Fitting a nanobody to a subunit of NADH-quinone oxidoreductase

Our target today is NADH-quinone oxidoreductase from the Terrabacteria group, or possibly one domain of it. This is a respiratory enzyme that passes electrons from NADH to a quinone. Our binder is a nanobody of 120 residues. Every structure and every verdict on binding you hear about here comes from computation, not from a measurement at the bench.

Here is the target: MGIERERLLETMYELRELGFDRLTMVTAVDRGEYFVLVYRLKSRTLSAGLFVKTKVPRDETQVASVYEVWPAADWQEREVFDLFGIEFLGHPDLRRILLPEEWVGHPLRKDYSDPRVIRRPDYT
And here is the nanobody we start from: QVQLQESGGGLVQAGGSLRLSCAASGSLDNLYYMGWYRQAPGKEREQVAGILSDGTTFYADSVKGRFTISRDNDTVYLQMNSLKPEDTAVYYCAALLLGRTGRDRSKRYWGQGTQVTVSS

Co-folded model of the target and the binder:
């Protein structure tokens, strides 16, 4: 299910009201000109799962946080920010959790490059 | 403005079948959910089944394996098989349209309801 990012938060409230009471995944894919954010929603009472996708422009990497809908979004939005630099507006504590505080850039971006700082730990 | 017209309710013996229909008309831009709710006397209204614009379907546990939701354009159907007396309720069609911009609110619309009565 693809959604324009300006409609994301309202749509997520409506999906929770429909019975999708769990957020189990937040991740991103770098498509060059934009990122695709991917959310996995589940409903225990309806025994159903749903993927929600939204595009985030590379030159405006901001989207509403869904923390207020599902607090479980906390860690996963911080992980995406850390690795991709996508800002989640309204997130209560958007800071790095995987990389050192002094780390420059966002290593899962396709345009990531810093020849002076090639000391990042291998995530593999 | 959206109008929802239900049909197909009635009286049926336990173990029987009914097929409900809901035709949506009006301004249907951004229609992303259609579904069925029911309300029995003295009980709260509950969602029975839903279908999203991407074809995803879902059901309440009480009707899984017996009810099937399907969609053909702007009409949604609920095939109800192996009906039980506890399925007796007024069945309401519902539709949800997303706002066209960030300032437009999502809108939820309801049909008038159709009575389903299952006798033992």
């Amino acid at each position: 299910m693809g959604i324009e990012r300006e409609r994301l938060l309202e749509t997520m409230y409506e999906l929770r009201e429909l019975g999708f009471d769990r957020l189990t995944m937040v991740t991103a894919v770098d498509r060059g000109e934009y990122f695709v954010l991917v959310y996995r929603l589940k409903s225990r009472t309806l025994s159903a799962g749903l993927f929600v996708k939204t595009k985030v422009p590379r030159d405006e990497t901001q989207v509403a946080s869904v923390y207020e809908v599902w607090p479980a979004a906390d860690w996963q939005e911080r992980e995406v920010f850390d690795l991709f630099g996508i800002e989640f507006l309204g997130h209560p504590d958007l800071r790095r959790i995987l990389l050192p505080e002094e780390w420059v850039g966002h290593p899962l971006r396709k345009d990531y490059s810093d020849p002076r700082v090639i000391r990042r730990p291998d995530y593999t | 403005q959206v109008q929802l017209q239900e049909s197909g309710g009635g009286l049926v013996q336990a173990g029987g079948s009914l097929r409900l229909s809901c035709a949506a008309s009006g301004s249907l831009d951004n229609l992303y959910y259609m579904g069925w709710y029911r309300q029995a006397p003295g009980k709260e209204r509950e969602q029975v089944a839903g279908i999203l614009s991407d074809g995803t379907t879902f059901y309440a546990d009480s009707v899984k394996g017996r009810f099937t939701i399907s969609r053909d354009n702007d009409t949604v159907y609920l095939q109800m098989n192996s009906l039980k007396p506890e399925d007796t309720a007024v069945y309401y069609c519902a539709a949800l349209l997303l706002g066209r911009t960030g300032r437009d609110r999502s809108k939820r619309y309801w049909g008038q309801g159709t009575q389903v009565t299952v006798s033992s």

Residues are counted straight along each chain, not by an antibody numbering scheme. Let's see how the starting design sits. In the model it covers a target helix rich in glutamates, plus a greasy patch beside it. From CDR1, binder Y32 rests on target M1 and binder Y33 on target L18. From CDR2, L52 touches target L50, while F58 covers F20 and L46. The long CDR3 lies along the helix: L96 and L98 pack there, S106 hydrogen-bonds to E10, and R108 forms salt bridges with E14 and E17. Two framework residues help, with Q47 bonding to the backbone of L18, and K64 to S47 and the backbone of L46.

We change one residue at a time, always on the working design, and keep a mutation only if the prediction improves.

1. We begin in CDR1 with N30->S. The predicted outcome is no real change in affinity, so the working design stays as it is. N30 only grazes target R7, and the model finds no reliable position for S30. Both side chains are small and polar, so there is probably little here to win or lose.

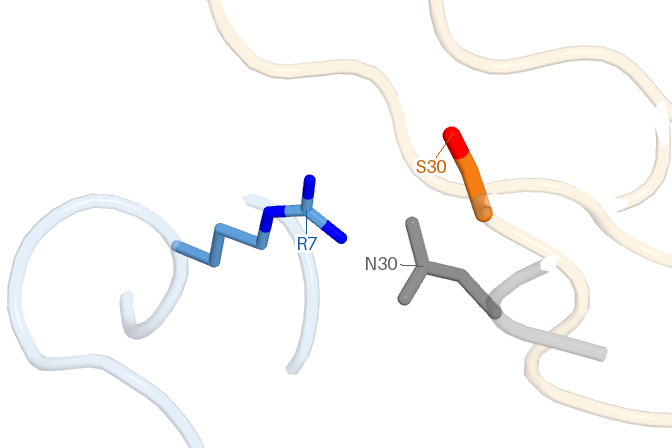
Close-up of N30->S, with the old side chain in gray, the new one in orange and target residue R7 in blue. Throughout, dashed lines are the polar contacts of just the one model drawn; a bond that most other predictions lack is treated as absent in the text.

2. Next, Y33->L, also in CDR1. Incorporating it is predicted to reduce affinity, and we do not keep it. Y33 packs against target L18, whereas L33 has no dependable placement. Leucine is greasy enough for L18, but it lacks tyrosine's combination of aromatic ring and polar hydroxyl, which may be what this spot uses.

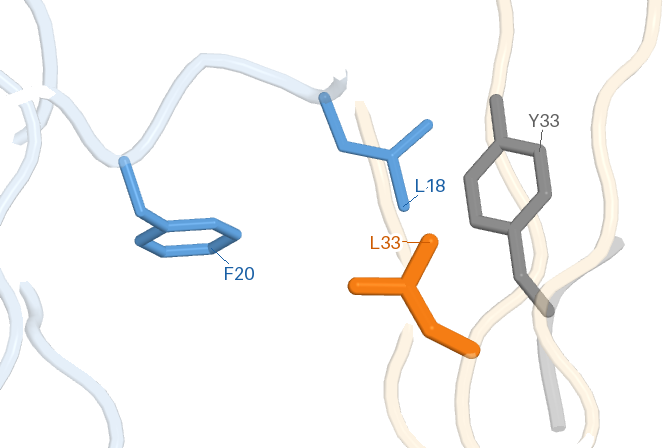
Close-up of Y33->L, with target residues L18 and F20.

3. Now CDR2, with L52->R. Once this is introduced, the binder becomes a weaker one by prediction, and the working design stands. L52 packs on target L50, one greasy side chain against another. The model cannot settle R52. Arginine's positive charge is likely a poor match for that nonpolar neighbor.

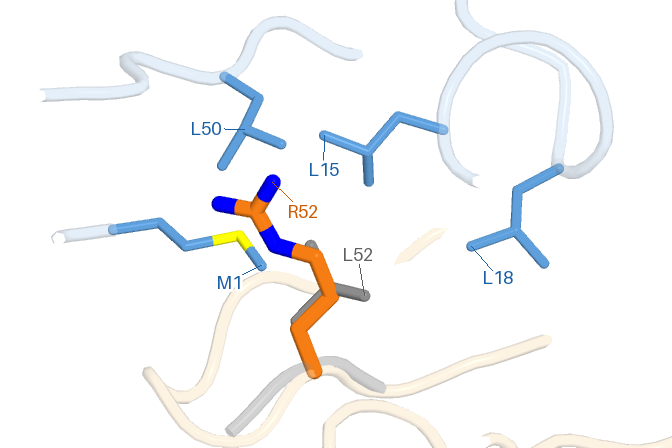
Close-up of L52->R, the variant laid onto the earlier design's pose, with target residues M1, L15, L18 and L50.

4. Back to CDR1 for Y32->N. Swapped into the working design, this mutation is predicted to impair binding, so Y32 remains. The tyrosine leans on target M1, and N32 has no clear pose to replace it. Asparagine is smaller and more polar, so it probably offers the methionine less to pack against.

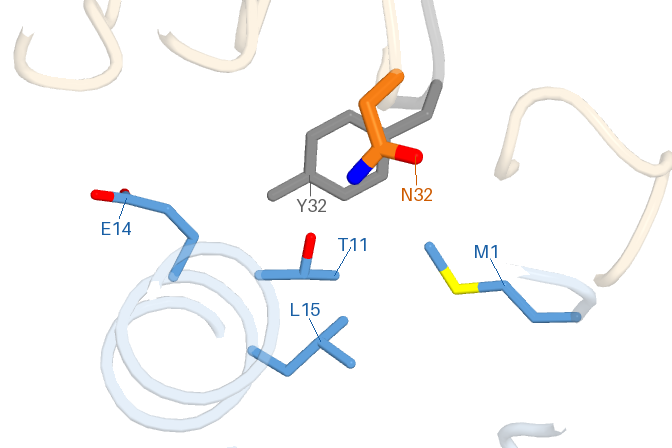
Close-up of Y32->N, with target residues M1, T11, E14 and L15.

5. In CDR2 we try F58->N. When introduced into this binder, it is expected to impair binding, and it is dropped. F58 covers target F20 and L46, both nonpolar. N58 is not placed with any confidence. The likely trouble is a small polar side chain where a large greasy one had been.

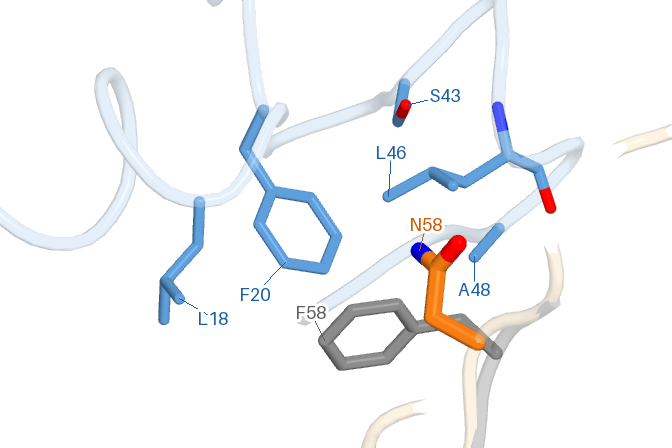
Close-up of F58->N, the variant laid onto the earlier design's pose, with target residues L18, F20, S43, L46 and A48.

6. Over to CDR3, and G102->H. The predicted outcome is a gain of affinity, so H102 joins the working design. G102 has no steady contact with the target; H102 hydrogen-bonds to R7 through its backbone. Next door, T101 now packs on target E4, while K64 loses its bond to the backbone of L46. Perhaps a side chain of some size helps this stretch settle, but the contacts do not show what the histidine ring itself adds.

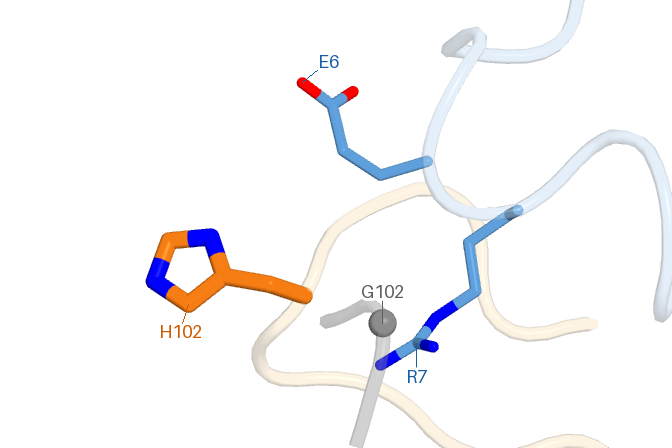
Close-up of G102->H, with target residues E6 and R7.

7. We return to CDR1 with Y33->W. Incorporating it is predicted to reduce affinity, and Y33 stays. The tyrosine still packs on target L18, and W33 finds no trustworthy position. Tryptophan keeps an aromatic character, so aromaticity alone does not seem to be enough; its larger size, or the missing hydroxyl, may count against it.

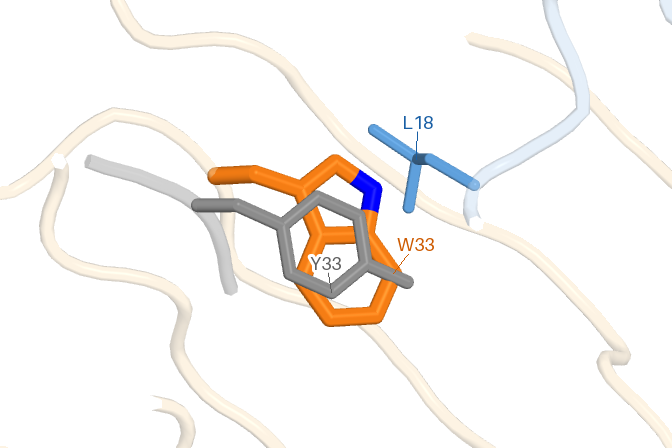
Close-up of Y33->W, with target residue L18.

8. In CDR3, consider D104->G. Once introduced, it leaves us with a weaker binder, according to the prediction, so D104 is retained. D104 hydrogen-bonds to target R7 through its backbone, and that contact is not seen with confidence for G104. Glycine also gives up a negative charge that may favor the positively charged R7 nearby.

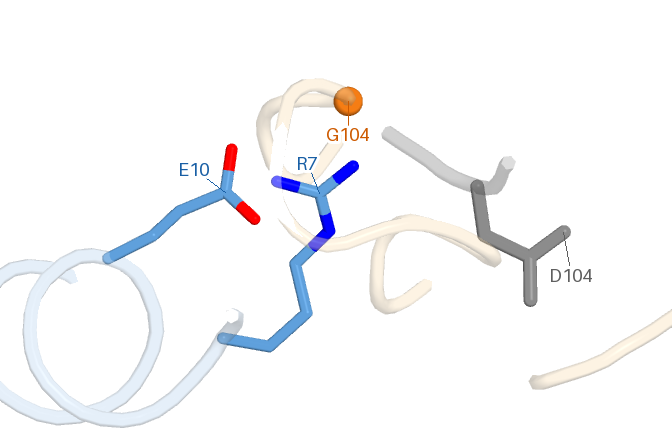
Close-up of D104->G, the variant laid onto the earlier design's pose, with target residues R7 and E10.

9. Position 33 again, this time Y33->I. Swapped into the working design, it is predicted to impair binding badly, a large loss, and it goes no further. The packing of Y33 on target L18 gives way to an isoleucine the model cannot place. As with leucine, a greasy side chain without the ring and hydroxyl seems a poor stand-in.

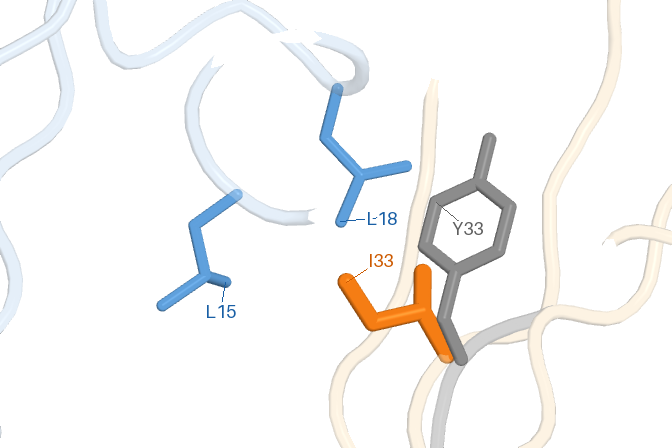
Close-up of Y33->I, the variant laid onto the earlier design's pose, with target residues L15 and L18.

10. In CDR2 we test F58->M. When introduced into this binder, it is predicted to improve binding, and M58 is carried forward. In the current working design F58 packs on target L46 alone; M58 reaches F20, L46 and A48. Binder Q47 also comes to pack on L46, though L96 lets go of E14. Methionine is nonpolar like phenylalanine, and its slimmer, unbranched chain may fit this greasy patch more fully.

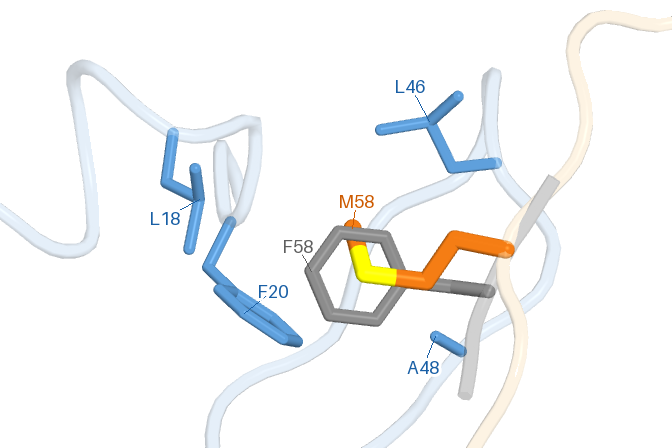
Close-up of F58->M, with target residues L18, F20, L46 and A48.

11. R103->Y is a CDR3 mutation. The predicted outcome is no clear change in affinity, so R103 stays. Neither the arginine nor the tyrosine holds a steady contact with the target. The side chain apparently sits away from the interface, where swapping charge for an aromatic ring matters little.

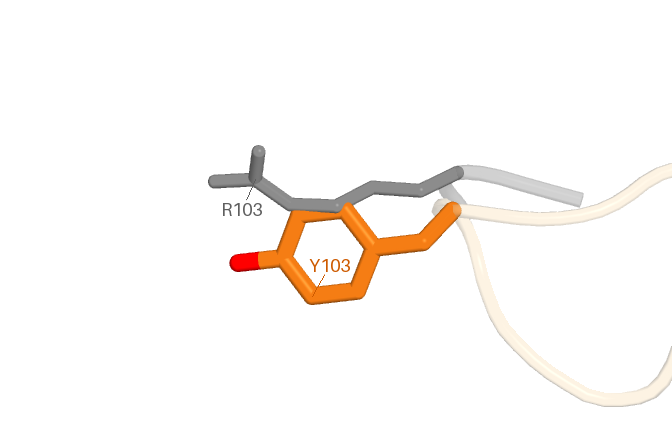
Close-up of R103->Y, with no target residue close enough to be drawn.

12. One position back, H102->Y. Incorporating it is not expected to alter affinity noticeably, and we keep the histidine. H102 bonds to target E4 and R7 through its backbone, and to E4 through its side chain. Y102 keeps the backbone bonds and drops the side-chain one, while binder R105 starts to pack on R7. The exchange seems to come out even.

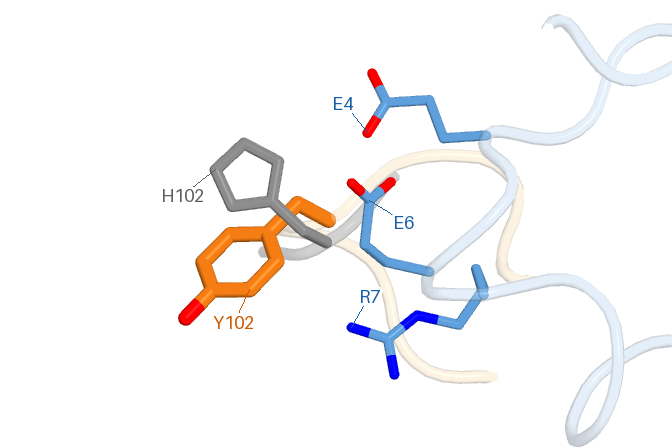
Close-up of H102->Y, with target residues E4, E6 and R7.

13. Next to it, T101->N. Once this is introduced, the binder becomes neither clearly tighter nor clearly weaker in the prediction, and T101 remains. Both residues pack on target E4 and hydrogen-bond to R7 through the backbone. Two modest polar side chains making the same contacts would plausibly perform alike.

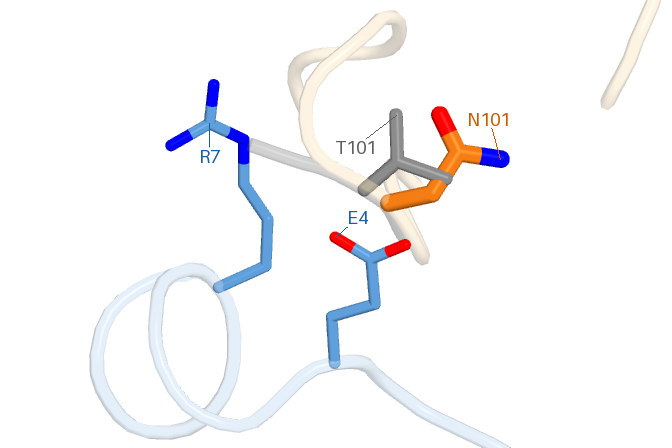
Close-up of T101->N, with target residues E4 and R7.

14. Still in CDR3, S106->P. Swapped into the working design, it is predicted to impair binding severely, and S106 is kept. Curiously, the direct contact does not shrink: S106 packs on target E14, and P106 packs on both E10 and E14. The losses are in its neighbors. G99 drops its backbone bond to T11, R100 leaves M1, and R108 no longer packs on E17. Proline's rigid ring may well disturb the loop.

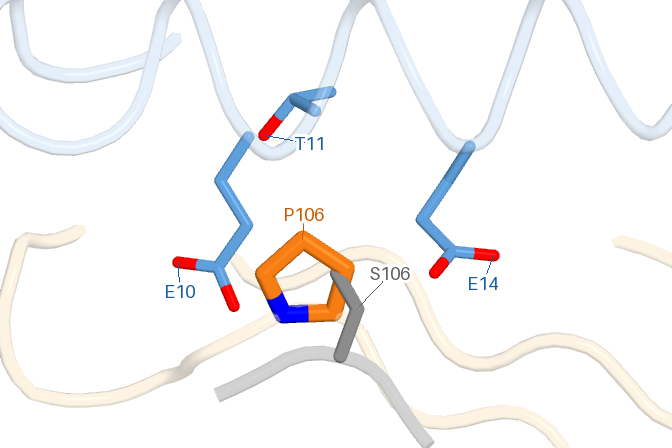
Close-up of S106->P, with target residues E10, T11 and E14.

15. Y33->L comes back, now on the improved working design. When introduced into this binder, it is predicted to impair binding, this time by a large margin, and it is rejected. Once more Y33 packs on target L18 and L33 has no secure pose. The earlier inference still fits: leucine brings grease, but neither ring nor hydroxyl.

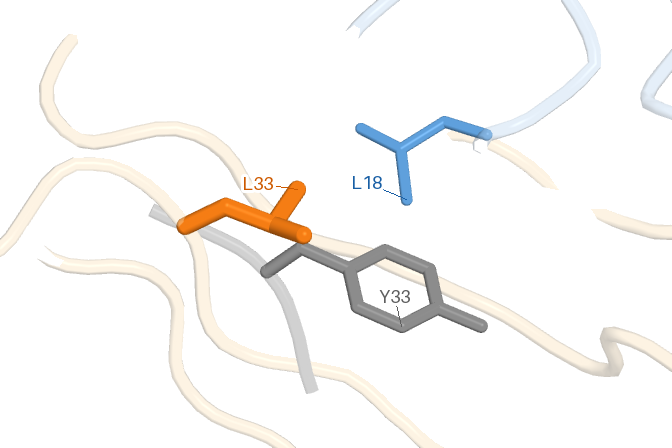
Close-up of Y33->L on the updated working design, with target residue L18.

16. At position 102 we also try H102->Q. The predicted outcome is about the same affinity, so the histidine stays. Q102 keeps the backbone bonds to target E4 and R7, loses the side-chain bond to E4, and packs on E6 instead. R105 again picks up packing on R7. Since glutamine has no aromatic ring, a ring does not appear essential here.

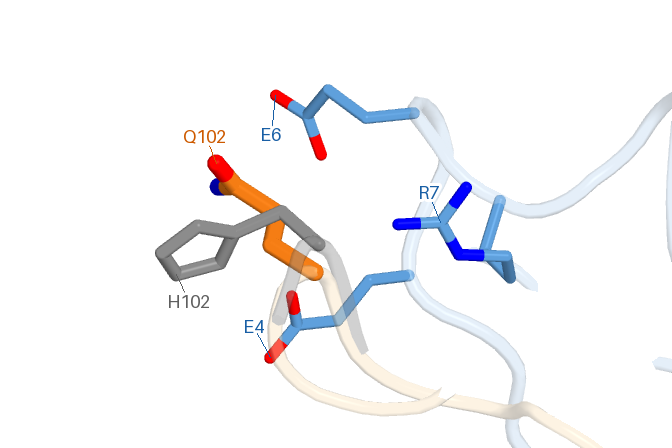
Close-up of H102->Q, with target residues E4, E6 and R7.

17. Y32->L takes us back to CDR1. Incorporating it is predicted to boost affinity by a large margin, and L32 enters the working design. Y32 packs on target M1 and L15; L32 keeps both and adds T11. Around it, N30 gains a hydrogen bond to R7, and L52 now packs on M1 and L15. In exchange, L98 and R100 leave M1, and G99 gives up its bond to T11. A compact, fully nonpolar side chain probably suits this greasy pocket better than a tyrosine with its hydroxyl.

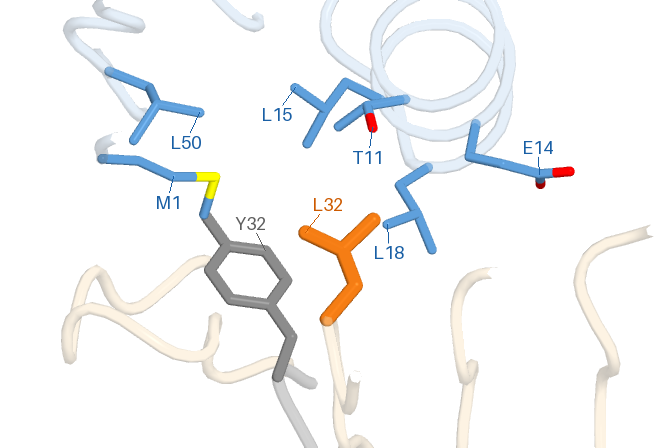
Close-up of Y32->L, with target residues M1, T11, E14, L15, L18 and L50.

18. In CDR3, L96->V. Once introduced, it makes the binder neither appreciably tighter nor weaker, as far as the prediction can tell, so L96 stays. L96 packs on target E14 and L18, while V96 keeps only E14. Valine is smaller but still nonpolar, which may be why so little changes.

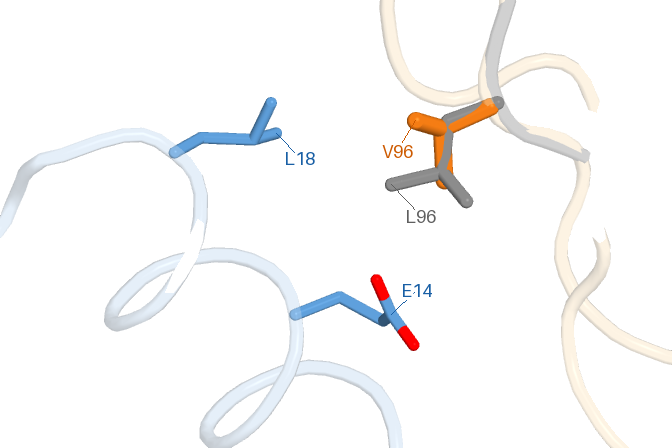
Close-up of L96->V, with target residues E14 and L18.

That was the last mutation, so the working design is now our best: the starting nanobody with Y32->L, F58->M and G102->H. It is predicted to bind far better than the start, and the model is confident of its interface.

The best design reads: QVQLQESGGGLVQAGGSLRLSCAASGSLDNLLYMGWYRQAPGKEREQVAGILSDGTTMYADSVKGRFTISRDNDTVYLQMNSLKPEDTAVYYCAALLLGRTHRDRSKRYWGQGTQVTVSS

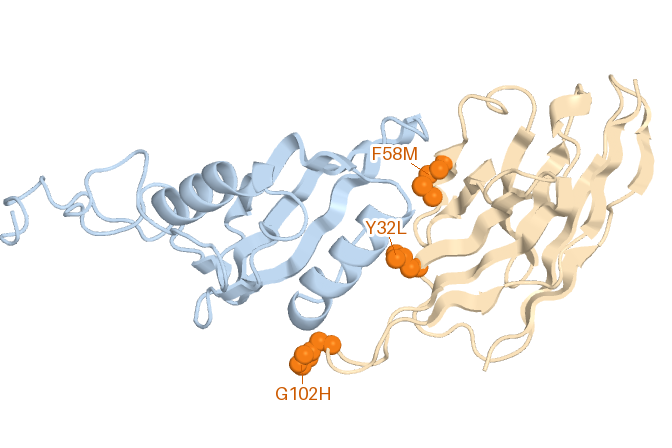
The whole final complex, with the target in pale blue, the binder in pale orange, and the side chains that differ from the start as orange spheres.

So what does this target want from a binder? The predictions favor a nonpolar core facing M1, L15, L18, F20, L46 and L50. At position 32, leucine does best, tyrosine is weaker, and asparagine is weaker than tyrosine. At 58, methionine beats phenylalanine, and asparagine again falls short. Position 52 favors leucine over a charged arginine. Position 33 is stricter: keep the tyrosine, because leucine, isoleucine and tryptophan all lose.

Along the glutamate-rich helix, CDR3 has a different job. The predictions favor serine at 106 and warn strongly against proline. They favor aspartate over glycine at 104, though only one mutation tests that. At 102 a side chain seems better than none, but histidine, tyrosine and glutamine come out about level. R108 keeps a salt bridge to E14, a sensible pairing of opposite charges that we never put to the test.

Positions 30, 96, 101 and 103 tolerate the single changes tried there, so they look like lower priorities. In short, the predictions favor filling the greasy patch with well-fitted nonpolar side chains, leaving Y33 alone, and keeping polar or charged residues out of 32, 52 and 58.